# A minibinder against a Bacteroidota Rrf2 regulator

The site on this Rrf2 family transcriptional regulator from Bacteroidota posed a problem of mixed chemistry. Aromatic and aliphatic side chains lay among lysines and acidic residues, so a partner had to cover nonpolar surface without stranding charges away from water.

Target sequence: MFSKACKYAINAMTYIATLPKERDRVGLKEISKEINSPEAFTAKILQVLVKDHLLTSIKGPNGGFMMRGKSEEIFLGQIVEAIDGDVLFTGCALGLEHCNGHHPCAVHHKFKAIRDHLAGMLMTTSLKEVAFGINNGTNFLRS

Starting minibinder, 64 residues: HLTKKEKEEHKKALLEWFEREAKKRGGRIDPEFDEFIDELLDYFSVEEILENSSFFLKVFYIPN

Folding the sequences together gives this model.
Amino acid sequence: MFSKACKYAINAMTYIATLPKERDRVGLKEISKEINSPEAFTAKILQVLVKDHLLTSIKGPNGGFMMRGKSEEIFLGQIVEAIDGDVLFTGCALGLEHCNGHHPCAVHHKFKAIRDHLAGMLMTTSLKEVAFGINNGTNFLRS
Amino acid sequence: HLTKKEKEEHKKALLEWFEREAKKRGGRIDPEFDEFIDELLDYFSVEEILENSSFFLKVFYIPN
Repeated sequence: MFSKACKYAINAMTYIATLPKERDRVGLKEISKEINSPEAFTAKILQVLVKDHLLTSIKGPNGGFMMRGKSEEIFLGQIVEAIDGDVLFTGCALGLEHCNGHHPCAVHHKFKAIRDHLAGMLMTTSLKEVAFGINNGTNFLRS
Repeated sequence: HLTKKEKEEHKKALLEWFEREAKKRGGRIDPEFDEFIDELLDYFSVEEILENSSFFLKVFYIPN
């Protein structure tokens, strides 16, 4: 369902959100190690998150990546959209480029109902909720 | 884990696939992708890389 890039992006954002209060940023190497994703792949994922205003990149020896906002104001759906675009929200199950309400594919209406519920969950689940579960040990970062 | 020969064969196939996709859209693939995909094949299968093709096109596609 989610691309590997999207899973890594969520895991990276969640890791940054779980950092202790003394730390507001983290470097590429630490993120790559934590989410178990190659540095080159991780770098491109983080670059997209910065471009879409979910992270800020700080250059220099004390630089790194930090969230561009509060974790309770960042929702999983924003991360998914940044990485995979609106495919989960508007896309076709059969991959047809022009499938929509005007040119429906064979499963369009059934898929739309499921997709809309998934989109609703993604847009109401904050990054803080995910990070809270990890810090309390009830949920785990996916390795 | 790929042998060196398998990796080169898979890399060539992937580069050709992405170049064809870019050409369909009227553009090309950033030359940086060559080194990027070479590194990625140490971690992911061809299938896994293709499953993320939309993301890689988002990052590496250059319109003409």

Nothing here rests on measurement; every structure and every effect on binding was predicted. The binder met the target through helices 2 and 3 and the loop between them. Each mutant was compared with the baseline, the best design up to that point.

## Helix 2 and the adjoining loop

With L40->Y, the binder was predicted to bind far less readily. The leucine, in helix 2, had rested against target F41, whereas the mutant could not be placed reliably on the target. The larger, more polar side chain may not have fitted, but there were no trustworthy contacts to confirm this.

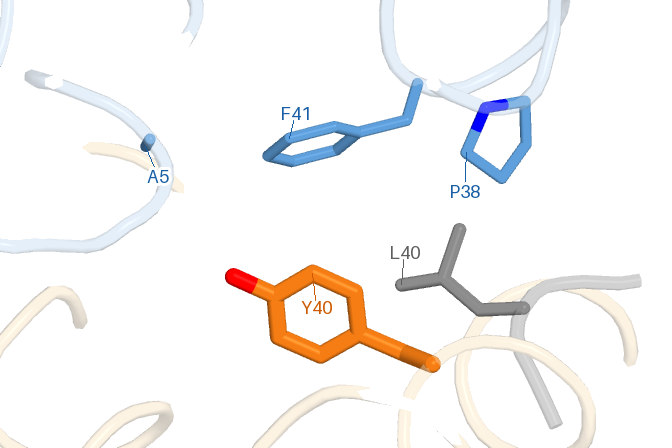
L40->Y near target A5, P38 and F41, with the old side chain gray, the new one orange and the target residues blue. Dashes in these pictures mark polar contacts in a single prediction; the text goes by what most predictions agree on, which may be fewer bonds.

The loop mutant F44->W showed essentially no change in computed affinity. Phenylalanine had lain against target K4, Y8, P38 and F41. Tryptophan kept all but P38, and binder L40 lost touch with target F41. The larger ring seemed tolerable without offering anything, and F44 stayed.

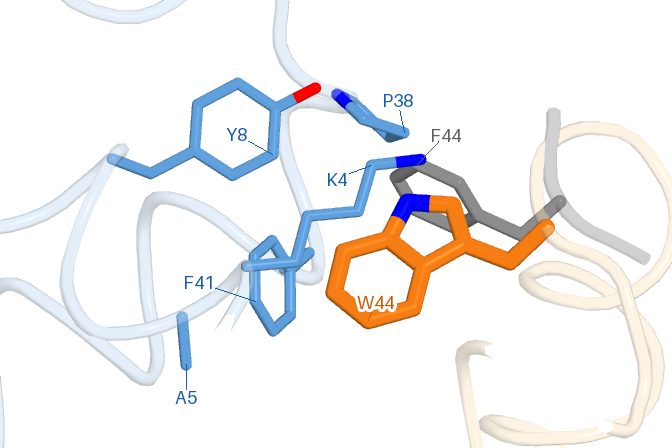
F44->W among target K4, A5, Y8, P38 and F41.

Predicted binding after E32->Y fell sharply. The helix 2 glutamate had formed a salt bridge with target K44, and with tyrosine no dependable arrangement of the complex emerged. A neutral ring cannot supply that countercharge, which was a plausible cause.

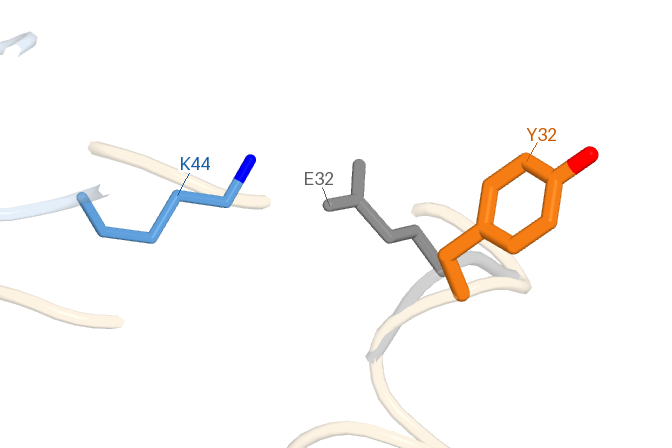
E32->Y beside target K44.

Carrying Y43->H, the binder was expected to bind more readily, and this became the baseline. Both rings leaned on target P38 from the end of helix 2, so the contacts did not explain the gain. The smaller imidazole may simply have sat more comfortably there.

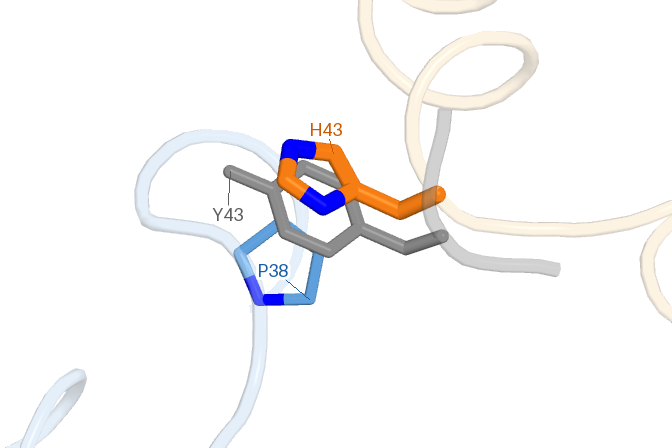
Y43->H beside target P38.

## The nonpolar face of helix 3

F56->L left modelled affinity about where it was and was not kept. The phenylalanine had pressed against target F41, which leucine only grazed, while binder K58 gained a salt bridge to target D52. Close contact between the rings was apparently dispensable.

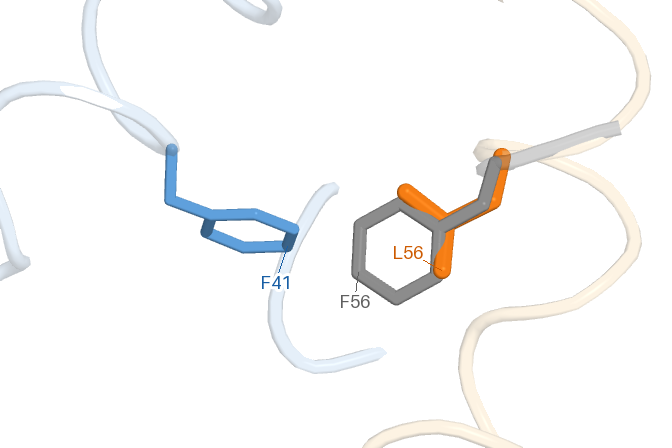
F56->L beside target F41.

Binding after F55->M was predicted to be much weaker. F55 had nestled among target A5, F41, K44, I45, V48 and I83. Methionine reached all of these except K44, and binder K58 gained a hydrogen bond to the backbone of target E81. A slim, flexible chain probably filled this largely nonpolar space less well than a rigid ring.

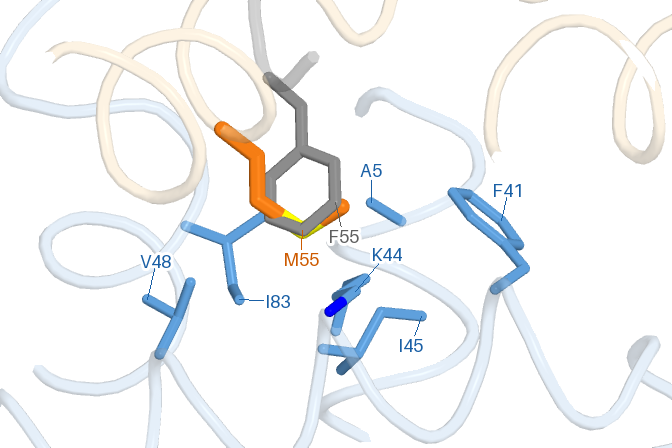
F55->M among target A5, F41, K44, I45, V48 and I83.

With F56->N, the modelled binder engaged the target far less readily. Asparagine only brushed target F41, as leucine had, so the weakened contact alone could not account for the loss. More likely the position needed a nonpolar side chain, since an amide is costly to withdraw from water without hydrogen-bonding partners.

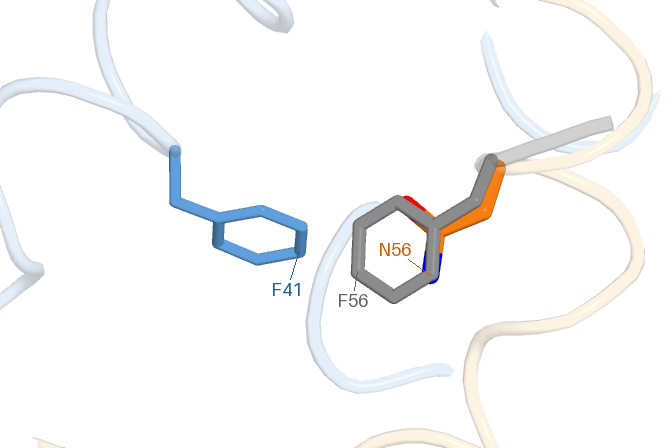
F56->N beside target F41.

## Around the starting footprint

The helix 1 mutant R20->K brought no appreciable change in predicted affinity, and arginine stayed. Neither residue made lasting contact with the target, and the replacement preserved the positive charge.

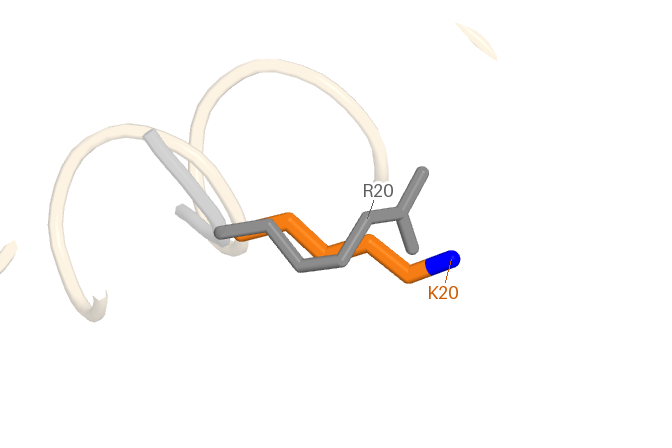
R20->K, with no target residue near enough to draw.

Computed binding improved after S54->R, which joined H43 in the baseline. The helix 3 serine had made no persistent contact, but arginine lay against target V87 and formed a hydrogen bond to the backbone of target D84. Its length presumably extended the interface to surface that serine could not reach.

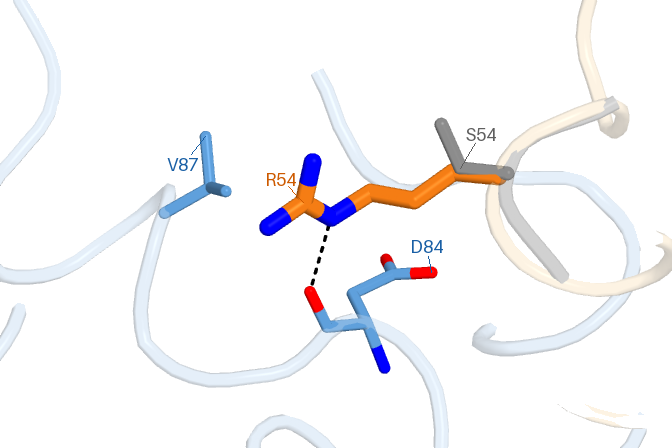
S54->R beside target D84 and V87.

With E35->A, the binder was predicted to bind much as before, and the replacement was set aside. Neither side chain engaged the target consistently from this helix 2 position, which suggested that the charge mattered little to recognition.

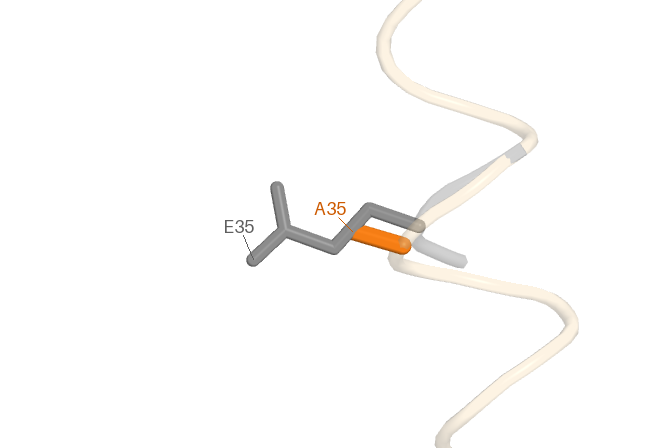
E35->A, with no target residue close enough to show.

## The loop and the ends of helix 3

F44->Y produced no real shift in modelled affinity and was not carried forward. Tyrosine preserved the loop's contacts with target K4, P38 and F41, and exchanged packing against target Y8 for a hydrogen bond to it. Binder E48 meanwhile lost its salt bridge to target K4, so gain and loss may have cancelled.

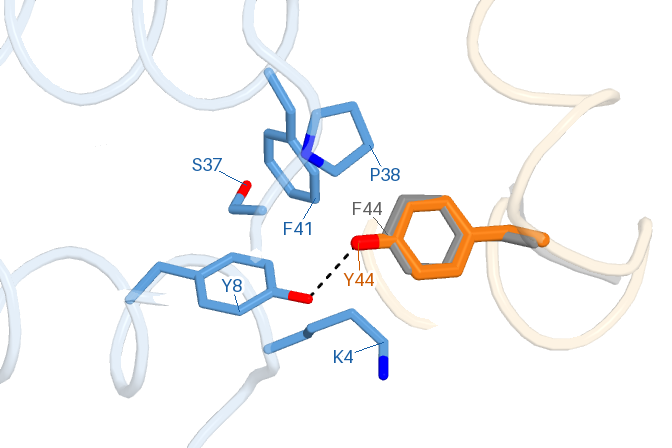
F44->Y among target K4, Y8, S37, P38 and F41.

Predicted binding after F60->Y was greatly reduced. Either ring lay against target K44 from helix 3, but in the mutant the neighbouring binder residue V59 no longer did. Accommodating the hydroxyl may have disturbed the packing around the lysine's hydrocarbon stem.

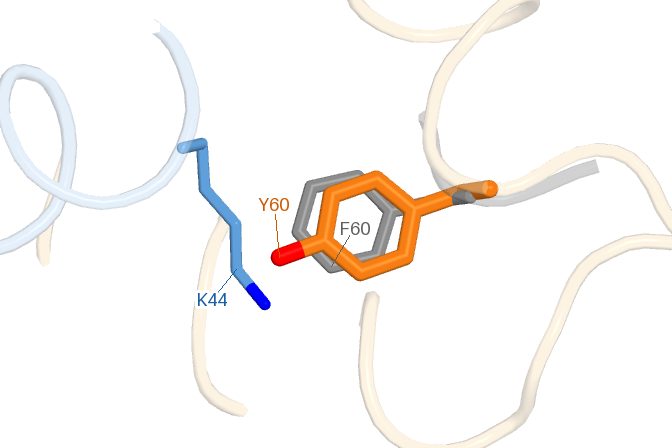
F60->Y beside target K44.

Given N52->E, the binder was expected to bind more readily, and the glutamate entered the baseline alongside H43 and R54. The helix 3 asparagine had touched target K4 and made hydrogen bonds to the backbone of target K4 and A5. Glutamate kept these interactions and added contact with target S3 and F41, while binder E39 gained a hydrogen bond to the backbone of target A40. Backbone NH groups at the start of a helix, as here on the target, generally welcome a carboxylate, so both charge and reach may have helped.

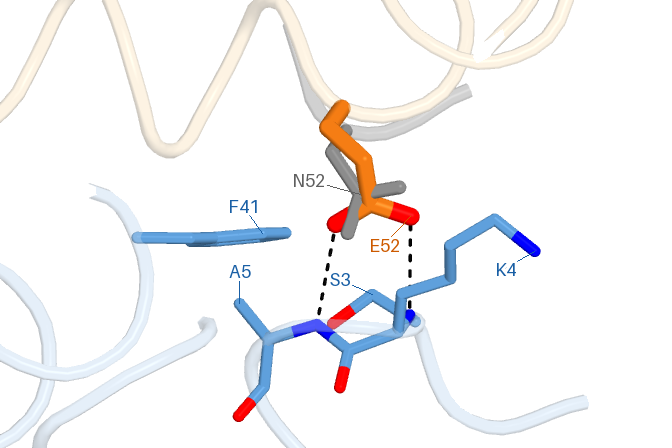
N52->E among target S3, K4, A5 and F41.

## Across from target F41 and K44

The mutant E32->W lost predicted affinity. The salt bridge to target K44 disappeared, and tryptophan found no stable contact in its place. Together with the tyrosine result, this suggested that charge pairing served the position better than aromatic bulk.

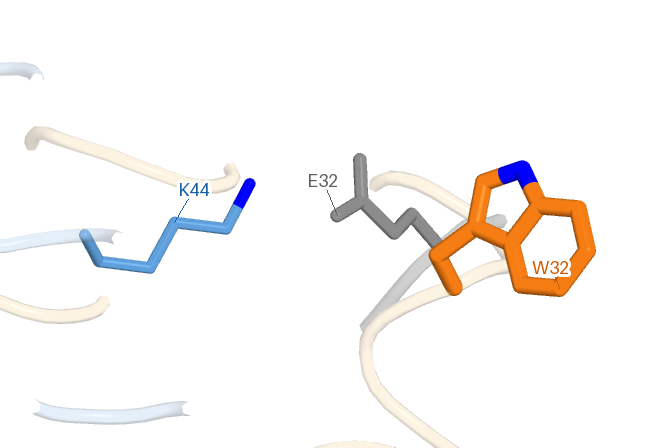
E32->W with target K44.

Modelled binding after F55->V dropped steeply. Of the phenylalanine's broad set of partners, valine retained only target A5. Elsewhere, binder F36, E39 and R54 lost interactions with target F41, A40 and V87, respectively. New contacts from binder L40 to target F41 and binder R54 to target D84 did not compensate, nor did a salt bridge from binder K58 to target D52. As with methionine, the likely fault was a poorly filled hydrophobic centre.

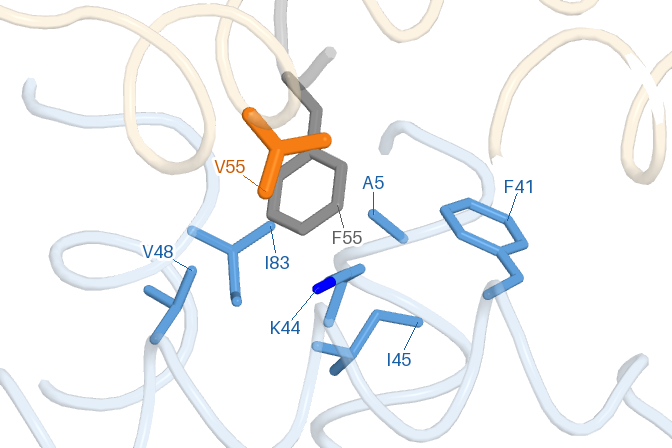
F55->V with target A5, F41, K44, I45, V48 and I83.

With L40->V, the binder was predicted to bind about as readily as the baseline, and leucine stayed. In this background L40 only skimmed target F41, and valine made no sustained contact, so there was little to lose. The position seemed to accept a smaller aliphatic residue more easily than a bulky phenol.

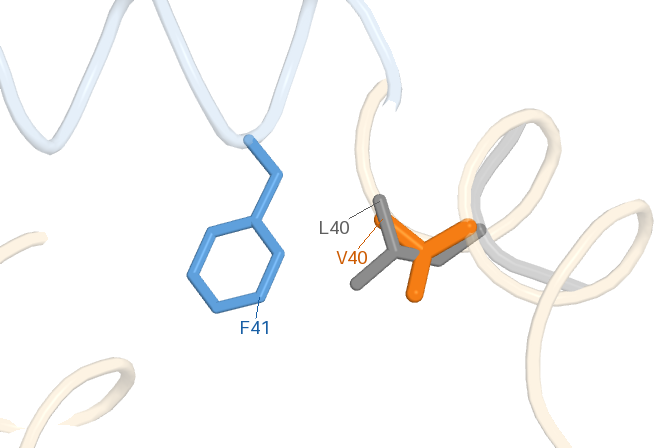
L40->V with target F41.

E52->M gave a loss in computed affinity. Methionine rested against target K4, A5 and F41, but gave up target S3 and the backbone hydrogen bonds. Binder E51 picked up contact with target S3 and a hydrogen bond to the backbone of target K4, apparently an incomplete substitute. That pointed to a need for a good hydrogen-bond acceptor at binder position 52.

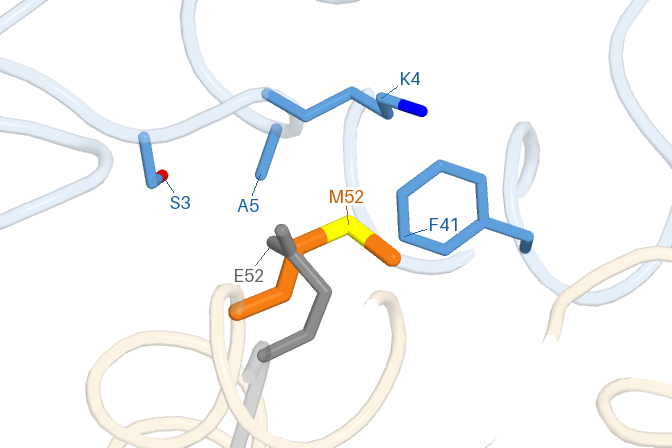
E52->M among target S3, K4, A5 and F41.

Binding after F60->Y, now on the baseline containing E52, was again predicted to fall, plainly but less steeply. Tyrosine still met target K44 and binder V59 again lost that contact, while binder E39 also lost its hydrogen bond to the backbone of target A40. The recurrence supported the idea that the hydroxyl upset local packing.

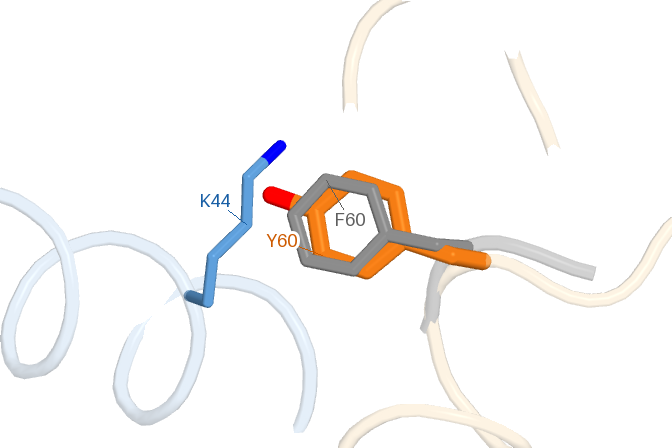
F60->Y next to target K44.

## The whole interface

The best design of the series carried Y43->H/N52->E/S54->R and ranked far above the start in predicted binding, with a confidently modelled interface.

Final sequence: HLTKKEKEEHKKALLEWFEREAKKRGGRIDPEFDEFIDELLDHFSVEEILEESRFFLKVFYIPN

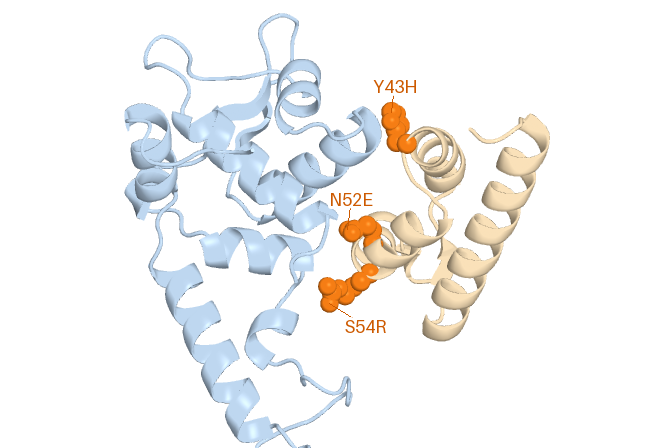
The final complex, with the target pale blue, the binder pale orange and the side chains that differ from the start as orange spheres.

The predictions favored a nonpolar centre built on binder F55, whose ring met target A5, F41, K44, I45, V48 and I83. Around it they favored phenylalanine over tyrosine at binder position 60 and a hydrophobic residue at 56, and they accepted each aromatic tried at 44. Binder F36 and V59 added packing, and binder E48 paired with target K4, although none of those three was varied.

Among the binder's polar positions, the predictions favored glutamate at 32 to pair with target K44, and glutamate at 52 to accept hydrogen bonds from the backbone of target K4 and A5. They also preferred histidine at 43 against target P38, and arginine at 54, whose contact with target V87 persisted in the final model. The choices they argued against were methionine or valine at 55, a polar amide at 56, tyrosine at 40 or 60, aromatics at 32 and methionine at 52.